# Substitutions in a minibinder against polyhydroxyalkanoic acid synthase

The target was polyhydroxyalkanoic acid synthase from an unclassified Oleiphilus, possibly a single domain of the enzyme.

Target sequence: MSVIQVVREHHLAHDEIKKISEDMVVSLAEEFGVKYHWEGDTVRFKGAGAKGRMTVLPQQVDLKMELGFLLMPLKSKIEKSIIRRLDECLS

Starting binder sequence: MSEEVRRRVRREVEEITREIMREVDEALREIAEELGESGEMRRGLRRLRRAIRRALRFVLMLAFSLHFTLAYLNNQ

In silico complex, binder last:
């Protein structure tokens, strides 16, 4: 299965990070025509050739994306690009 | 999300999208050459390219938005 996972730390109160995460997903969902809904502390989304969820945890936000048919052949390139650019920003 | 973070995310995503789409475009061109290119084939390939680019941008925008937003907040 073609899955990309991104986990990032946060040090915010639950309500604050949940609102930030919701705003992030809503903004992109509107731009790309993606549907979403909350299940507790997880927002699930589907559309634009991918589906997945973003889970708000006490000190992390965990994004998991399942690539659809159009992107499956590109998984390795996408994942490598994400890792390379995020590592450059962090180092 | 601050305007600065939004601009950074869009810039990074655009650069990666261009890199990956160059390879996608090469593959699509090879398909067109092998199967013969008609007007209907050209329109179909353009629609496919557009769908791939849109899906790619969505995935990248979400990943980079999460990263840069939390990086910004964690450095305040």
């Amino acid at each position: 299965m073609s899955v990309i996972q991104v986990v990032r730390e946060h040090h915010l109160a639950h309500d604050e990070i949940k609102k930030i995460s919701e705003d992030m997903v809503v903004s992109l969902a509107e731009e790309f025509g993606v549907k979403y809904h909350w299940e507790g502390d997880t927002v699930r989304f589907k559309g634009a050739g991918a589906k997945g969820r973003m889970t708000v945890l006490p000190q992390q936000v965990d994004l998991k994306m399942e690539l659809g048919f159009l992107l499956m052949p590109l998984k390795s390139k996408i994942e490598k690009s994400i890792i390379r650019r995020l590592d450059e920003c962090l180092s | 999300m601050s305007e600065e973070v939004r601009r950074r995310v869009r810039r990074e995503v655009e650069e990666i999208t261009r890199e990956i789409m160059r390879e996608v475009d090469e593959a699509l061109r090879e398909i067109a050459e092998e199967l013969g290119e008609s007007g209907e084939m050209r329109r179909g390939l353009r629609r496919l390219r557009r769908a791939i680019r849109r899906a790619l941008r969505f995935v990248l925008m979400l990943a980079f938005s999460l990263h840069f937003t939390l990086a910004y907040l964690n450095n305040q």

All structures and binding changes described here were predicted by computation, and none was observed experimentally.

## Trial 1: Leu for Ile16, Arg for Ile52, Phe for Arg57, His for Asn74

Leucine in place of Ile16 in the binder's first helix, with arginine in place of Ile52, phenylalanine in place of Arg57 and histidine in place of Asn74 in its second, gave a large predicted loss. His74 gave up a hydrogen bond to the backbone of target Glu9, and Arg52 set a charged side chain against the nonpolar target Leu70. Either could have been costly, although Leu16 and Phe57 kept their predecessors' partners. The starting design remained the parent sequence.

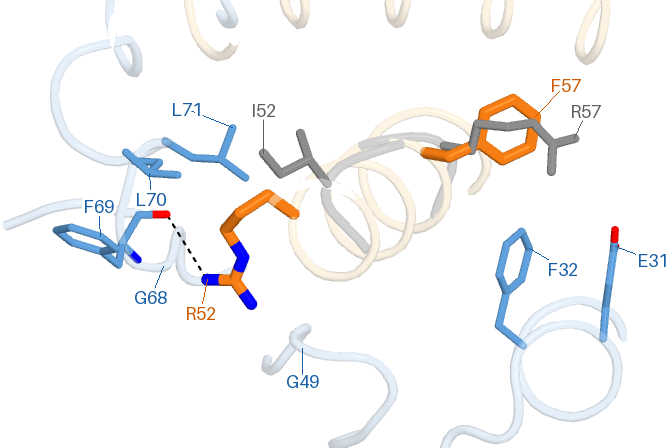
Arginine in place of Ile52 and phenylalanine in place of Arg57 near target Leu70 and Phe32, with old side chains gray, new ones orange and target residues blue. In every panel, a dashed line is a polar contact in that particular model; the text goes by what most predictions agree on, which may be fewer bonds.

## Trial 2: His for Glu12, Gly for Ala55

Histidine in place of Glu12 and glycine in place of Ala55 left predicted binding about the same. The first-helix salt bridge to target Arg85 disappeared, and Gly55, lacking alanine's methyl group, only grazed target Leu71. Neither contact appeared essential, and the parent sequence was kept.

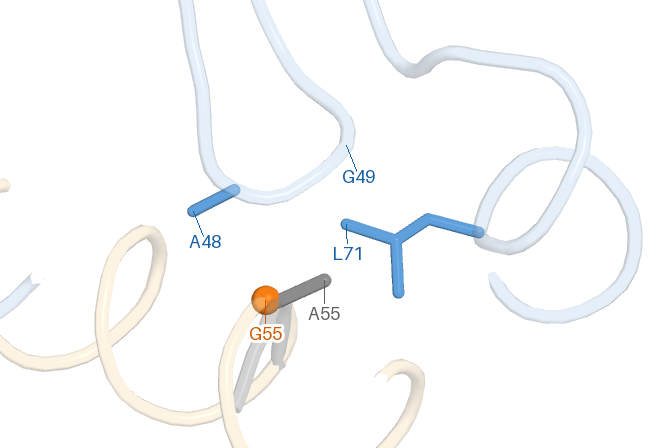
Glycine in place of Ala55, beside target Ala48 and Leu71.

## Trial 3: Phe for Arg8, Leu for Ala63, Trp for Phe64, Ile for Leu66

With phenylalanine in place of Arg8, leucine in place of Ala63, tryptophan in place of Phe64 and isoleucine in place of Leu66, the design was expected to be a weaker binder. Phe8 and Trp64 reached target Cys89, and Leu63 settled against target Ile4, Met65 and Ile82. The β-branched Ile66, however, lost target Arg8 and Met24. Added bulk may have disturbed the second helix's fit, and the set was dropped.

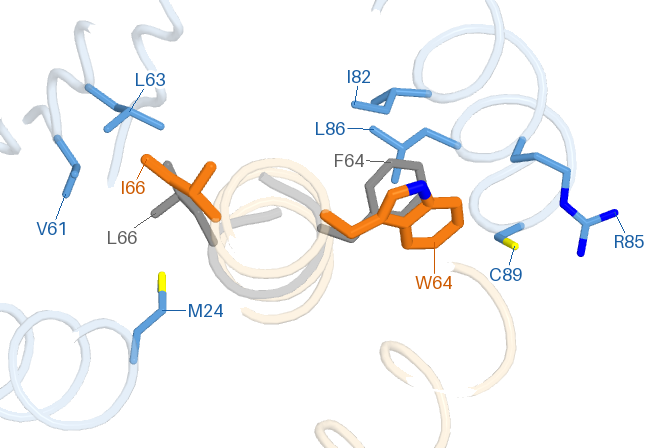
Isoleucine in place of Leu66 and tryptophan in place of Phe64, near target Val61, Leu63, Ile82 and Cys89.

## Trial 4: Asn for Phe58, Arg for Met61

Asparagine in place of Phe58 and arginine in place of Met61 were expected to hurt badly. From the second helix, Phe58 had filled a hydrophobic pocket lined by target Leu28, Phe32, Val34, Phe45 and Ala48, of which the small, polar Asn58 retained only Phe32. Arg61 traded packing on target Leu28 and Phe32 for a salt bridge to target Glu31, probably poor compensation for the lost nonpolar burial. Neither was kept.

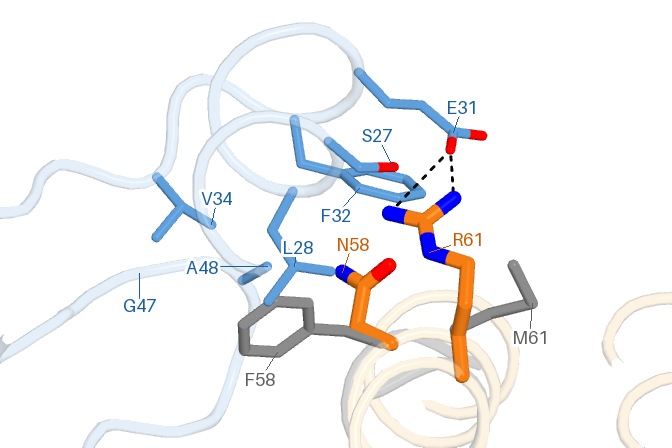
Asparagine in place of Phe58 and arginine in place of Met61, near target Leu28, Glu31 and Phe32.

## Trial 5: Gln for Arg10, Asp for Glu19

Glutamine in place of Arg10 and aspartate in place of Glu19 made no appreciable predicted difference. These first-helix positions lost their salt bridges, from position 10 to target Glu31 and from position 19 to target Arg84 and Arg85. Charge pairs often contribute little when water competes for them, which may have applied here. The parent sequence stood.

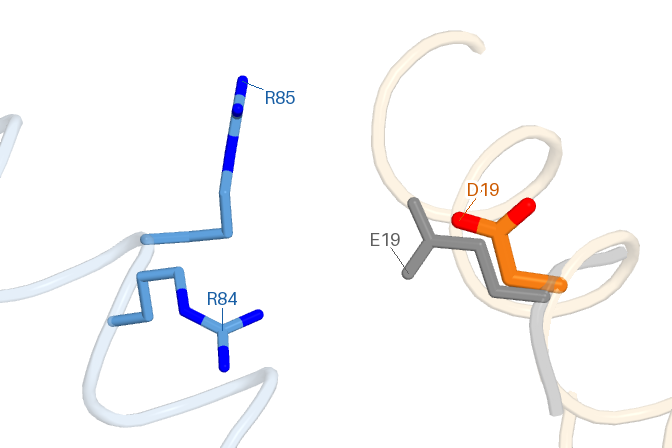
Aspartate in place of Glu19, near target Arg84 and Arg85.

## Trial 6: Leu for Ile20, Ala for Arg54, His for Arg57, Gly for Ser65

A large predicted loss followed from leucine in place of Ile20, alanine in place of Arg54, histidine in place of Arg57 and glycine in place of Ser65. Leu20 lost target Leu74, while His57 stayed against target Phe32. Ala54 could not reproduce arginine's hydrogen bond to the backbone of that phenylalanine, and Gly65, a poor helix former, scarcely reached target Met24. Several weakened contacts may have added up, and the set was discarded.

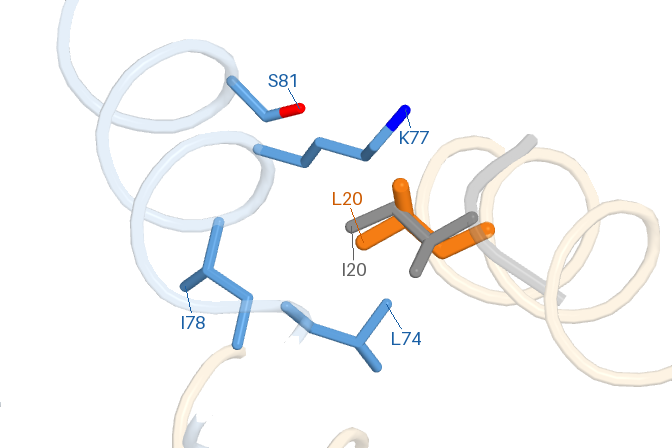
Leucine in place of Ile20, beside target Leu74, Lys77 and Ile78.

## Trial 7: Gly for Ala55, Leu for Phe64

Glycine in place of Ala55 and leucine in place of Phe64 produced a predicted gain. Phe64 had lain against Ile82, Arg85 and Leu86 on a target helix, whereas Leu64 touched only Ile82. Nearby, binder Ala63 gained contact with the same isoleucine, and binder His67 formed a hydrogen bond to the backbone of target Arg85. The smaller leucine may have let the helices settle together. Gly55 again loosened contact with target Leu71 and had belonged to a neutral pair earlier, so Leu64 was the likelier contributor, though it was not tested alone. This design became the parent sequence.

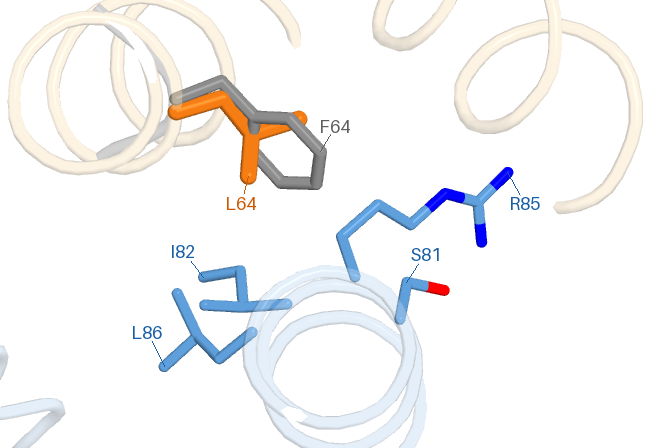
Leucine in place of Phe64, near target Ile82, Arg85 and Leu86.

## Trial 8: Phe for Arg10, Asn for Glu12, Leu for Ala63, Gln for Ser65

Predicted binding held level with phenylalanine in place of Arg10, asparagine in place of Glu12, leucine in place of Ala63 and glutamine in place of Ser65. Phe10 had no lasting partner, Asn12 hydrogen-bonded to target Arg85, and Gln65 stayed on target Met24. Leu63 added target Ile4 and Met65, but binder His67 lost its backbone hydrogen bond, so the changes may have offset one another. None was carried forward.

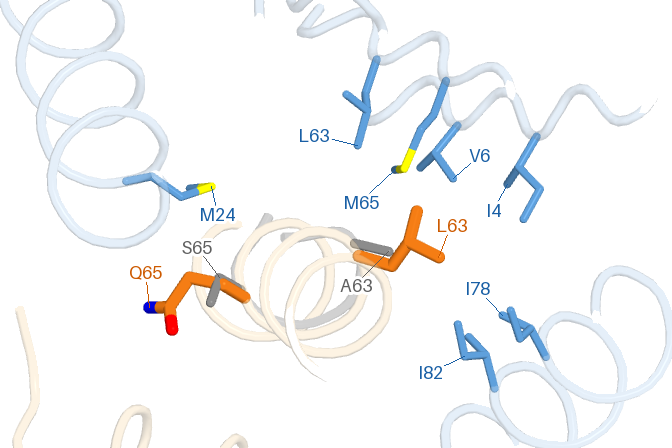
Leucine in place of Ala63 and glutamine in place of Ser65, near target Ile4, Met24, Met65 and Ile82.

## Trial 9: Glu for Arg10, Ile for Leu70

Glutamate in place of Arg10 and isoleucine in place of Leu70 were expected neither to help nor to hurt. Reversing the charge at position 10 removed the salt bridge to target Glu31. Late in the second helix, Ile70 kept target Arg8 but lost His10 and Val61, suggesting some tolerance for a similarly sized side chain. The parent sequence was retained.

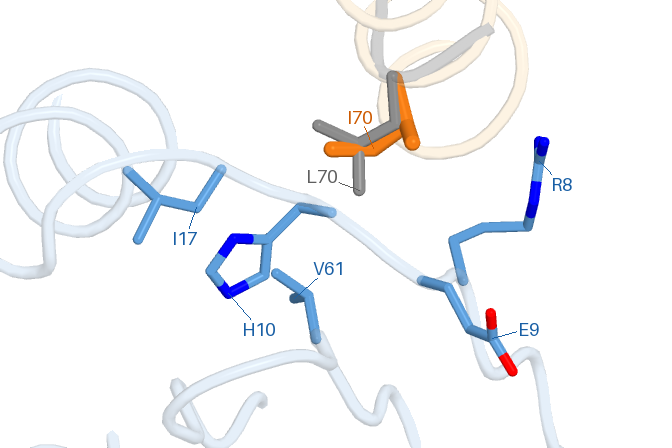
Isoleucine in place of Leu70, near target Arg8, His10 and Val61.

## Trial 10: Arg for Glu12, Tyr for Arg57, Leu for Phe58, His for Phe68

Arginine in place of Glu12, tyrosine in place of Arg57, leucine in place of Phe58 and histidine in place of Phe68 gave a predicted loss. Arg12 and His68 both lost target Arg85, while Tyr57 remained on target Phe32. Leu58 gained target Ala50 but no longer reached Leu28, Phe45 or Ala48, so it may have underfilled the pocket. The binder also shifted on the target, making the cause harder to assign. The set was dropped.

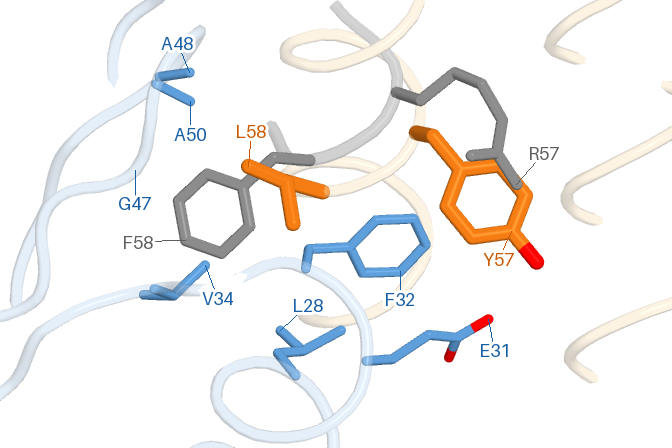
Leucine in place of Phe58 and tyrosine in place of Arg57, near target Leu28, Phe32, Val34 and Ala50.

## Trial 11: Phe for Arg10, Tyr for Ile16, Asp for Arg57, Lys for Leu73

Phenylalanine in place of Arg10, tyrosine in place of Ile16, aspartate in place of Arg57 and lysine in place of Leu73 were together expected to hurt. Phe10 again lacked a partner, and Asp57 stayed on target Phe32. The bulky Tyr16 exchanged target Arg85 for Arg84, and binder Ile20 lost target Ile78. Poorer first-helix packing may have outweighed the new salt bridge from Lys73 to target Glu16. The parent sequence was unchanged.

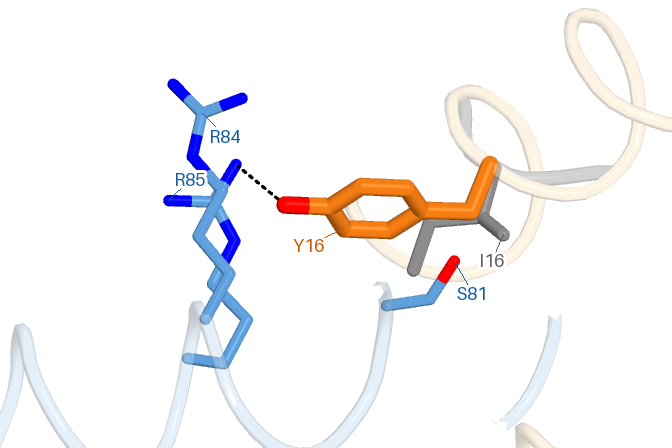
Tyrosine in place of Ile16, beside target Ser81, Arg84 and Arg85.

## Trial 12: His for Glu12, Ala for Glu40

Histidine in place of Glu12 and alanine in place of Glu40 brought no clear predicted change. His12 lay against target Arg85 and hydrogen-bonded to it, apparently an adequate replacement for the salt bridge. Position 40, in the second helix, had no persistent target contact with either side chain. The pair was not adopted.

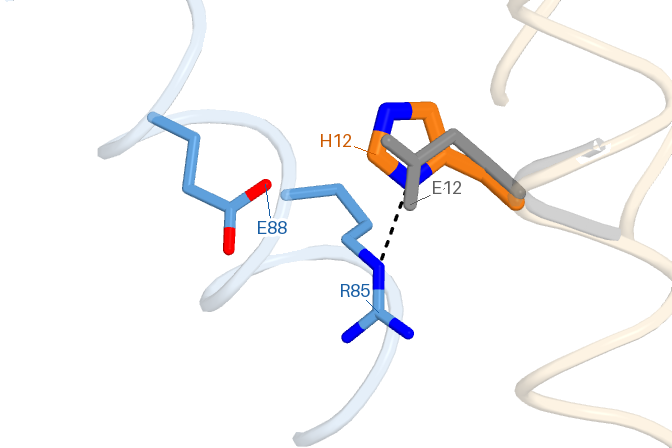
Histidine in place of Glu12, near target Arg85 and Glu88.

## Trial 13: Gln for Glu12, Asn for Glu23, Gln for Gly55, Ala for Arg57

Glutamine in place of Glu12, asparagine in place of Glu23, glutamine in place of Gly55 and alanine in place of Arg57 made for a weaker predicted binder. Gln12 hydrogen-bonded to target Arg85, and Ala57 still touched target Phe32, but Asn23 lost the salt bridge to target Lys77. Gln55 pressed against target Ala48, Gly49, Leu70 and Leu71, where burying a polar amide may have been costly. The substitutions were discarded.

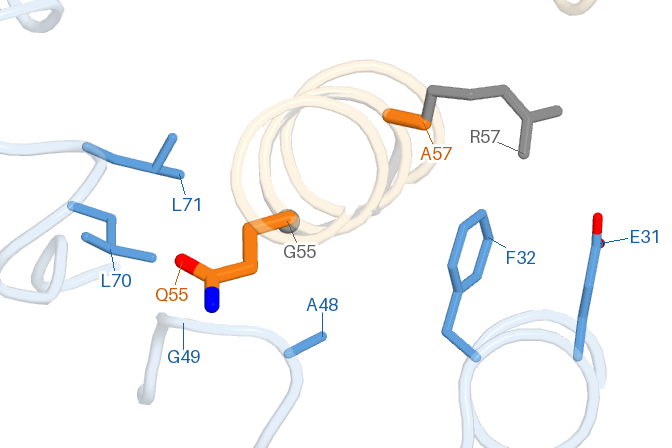
Glutamine in place of Gly55 and alanine in place of Arg57, near target Phe32, Ala48, Leu70 and Leu71.

## Trial 14: His for Glu12, Met for Leu62

With histidine in place of Glu12 and methionine in place of Leu62, predicted binding was essentially unchanged. His12 again engaged target Arg85. At the hydrophobic center of the interface, Met62 kept target Leu28, Phe45 and Leu63 while exchanging Met24 and Met54 for Met65. A flexible nonpolar chain seemed to serve about as well as leucine, and the parent sequence stayed.

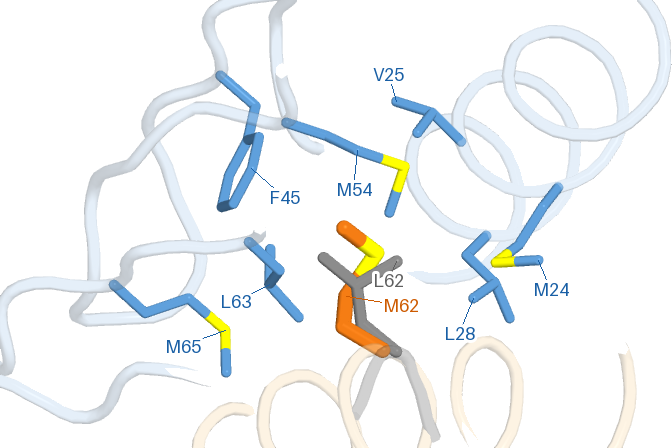
Methionine in place of Leu62, among target Met24, Leu28, Phe45, Leu63 and Met65.

## Trial 15: Leu for Ile20, Met for Phe58

Leucine in place of Ile20 and methionine in place of Phe58 were predicted to be roughly neutral. Leu20 again lost target Leu74, which suggested that this alone had not caused the large predicted loss in trial 6. Met58 lost target Phe45 but preserved Leu28, Phe32, Val34 and Ala48, its long chain apparently spanning the pocket better than leucine had. Neither was carried forward.

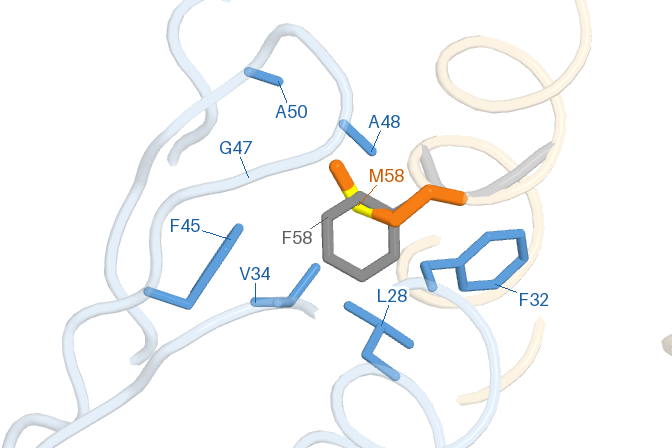
Methionine in place of Phe58, near target Leu28, Phe32, Val34, Phe45 and Ala48.

## Trial 16: Ala for Leu48, Thr for Leu56, His for Leu66, Glu for Ala71

A predicted loss came with alanine in place of Leu48, threonine in place of Leu56, histidine in place of Leu66 and glutamate in place of Ala71. Along the second helix, Ala48 lost target Leu70, Thr56 only brushed target Ile78, and Glu71 exchanged target Leu90 for Cys89. His66 hydrogen-bonded to the backbones of target Val6 and Val61, but this perhaps could not repay the lost hydrophobic packing. The set was not kept.

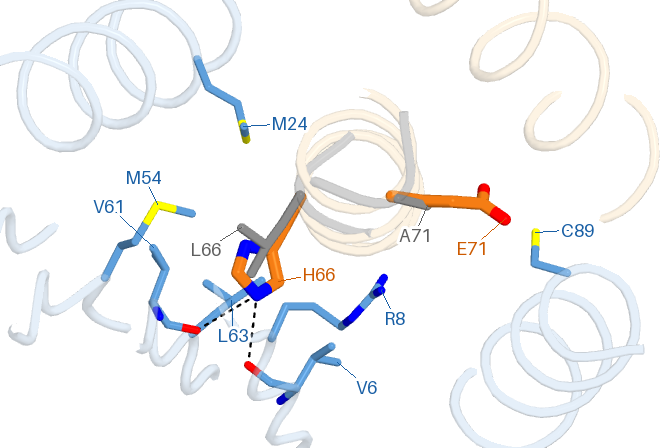
Histidine in place of Leu66 and glutamate in place of Ala71, near target Val6, Val61 and Cys89.

## Trial 17: Glu for Arg10, His for Glu12, Ala for His67, Glu for Asn74

Glutamate in place of Arg10, histidine in place of Glu12, alanine in place of His67 and glutamate in place of Asn74 were together expected to help. Glu10 gave up target Glu31 and His12 engaged target Arg85, as in earlier neutral trials, which pointed to the other substitutions without separating them. Ala67 surrendered hydrogen bonds to target Arg8 and Arg85 and nestled against target Arg8 and Leu86. Glu74 hydrogen-bonded to target His11, replacing a bond to the backbone of Glu9. Alanine's small size and preference for helices may have mattered, though the contacts did not settle the cause. This design became the parent sequence.

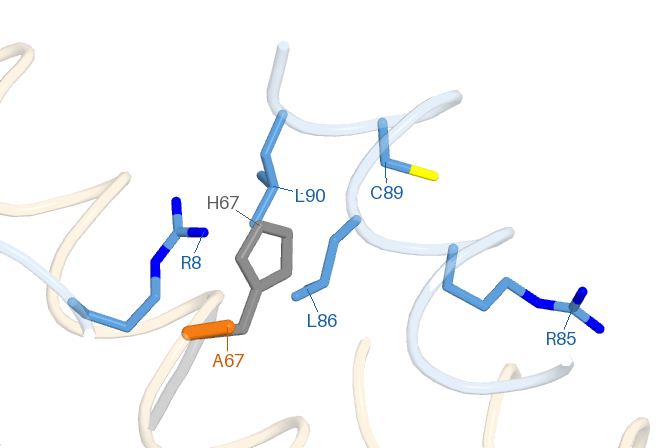
Alanine in place of His67, near target Arg8, Arg85 and Leu86.

## Trial 18: Asn for Glu15, Ile for Phe58, Tyr for Ala67, Trp for Leu70

With asparagine in place of Glu15, isoleucine in place of Phe58, tyrosine in place of Ala67 and tryptophan in place of Leu70, the design was expected to be a much weaker binder. Asn15 lost a salt bridge to target Arg85, and Ile58 retained only target Phe32 and Val34. Tyr67 added target Val6 and Ile82, and Trp70 added target His10, Ile17 and Met24, yet binder Leu62 lost target Met24 and Met54. The large rings may have displaced the helix while the pocket at position 58 went underfilled. The parent sequence stood.

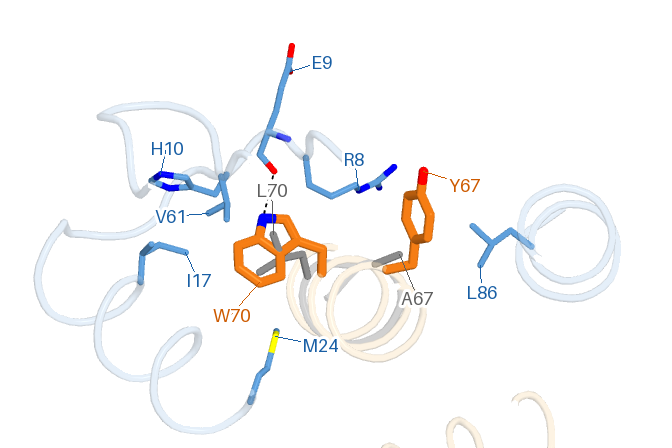
Tryptophan in place of Leu70 and tyrosine in place of Ala67, near target Arg8, Ile17, Met24 and Leu86.

## The resulting design and the target's preferences

The best design came from trial 17. It carried Glu10, His12, Gly55, Leu64, Ala67 and Glu74, had a confidently modelled interface, and was expected to be a stronger binder than the starting design.

Final binder sequence: MSEEVRRRVERHVEEITREIMREVDEALREIAEELGESGEMRRGLRRLRRAIRRGLRFVLMLALSLAFTLAYLENQ

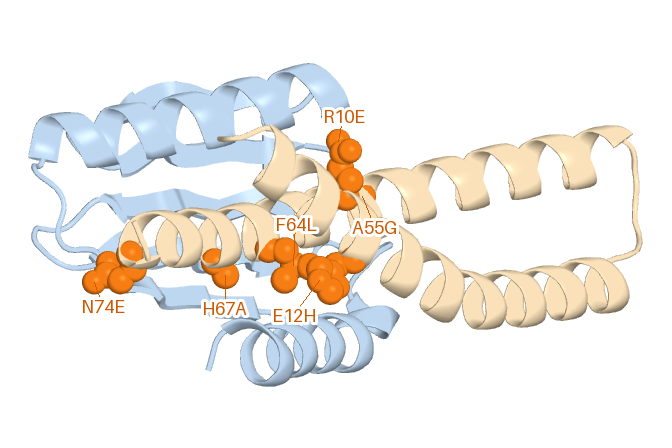
The final complex, with the target pale blue, the binder pale orange and side chains differing from the start as orange spheres.

The predictions favored a nonpolar face on the binder's second helix, built around Phe58, Met61, Leu62 and Leu66 and supported by Leu56, Val59 and Leu60. Position 58 appeared to need a long or aromatic hydrophobic side chain that reached target Leu28, and methionine was tolerated both there and at 62. Modest side chains were favored around this core: glycine or alanine at 55, leucine at 64, alanine at 67, and leucine or isoleucine at 70.

On the binder's first helix, Ile16 and Ile20 supplied packing, while the salt bridges from positions 10, 12 and 19 seemed dispensable. Those from Glu15 and Glu23, like Arg54 and Arg57 beside target Phe32, were changed only in designs with predicted losses, so keeping them was the cautious choice. Because substitutions always came in groups, each preference remained an inference. Overall, the predictions argued against polar replacements in the hydrophobic core, short or branched side chains at 58, and enlarged aromatic residues at 64, 67 and 70, even when these added contacts.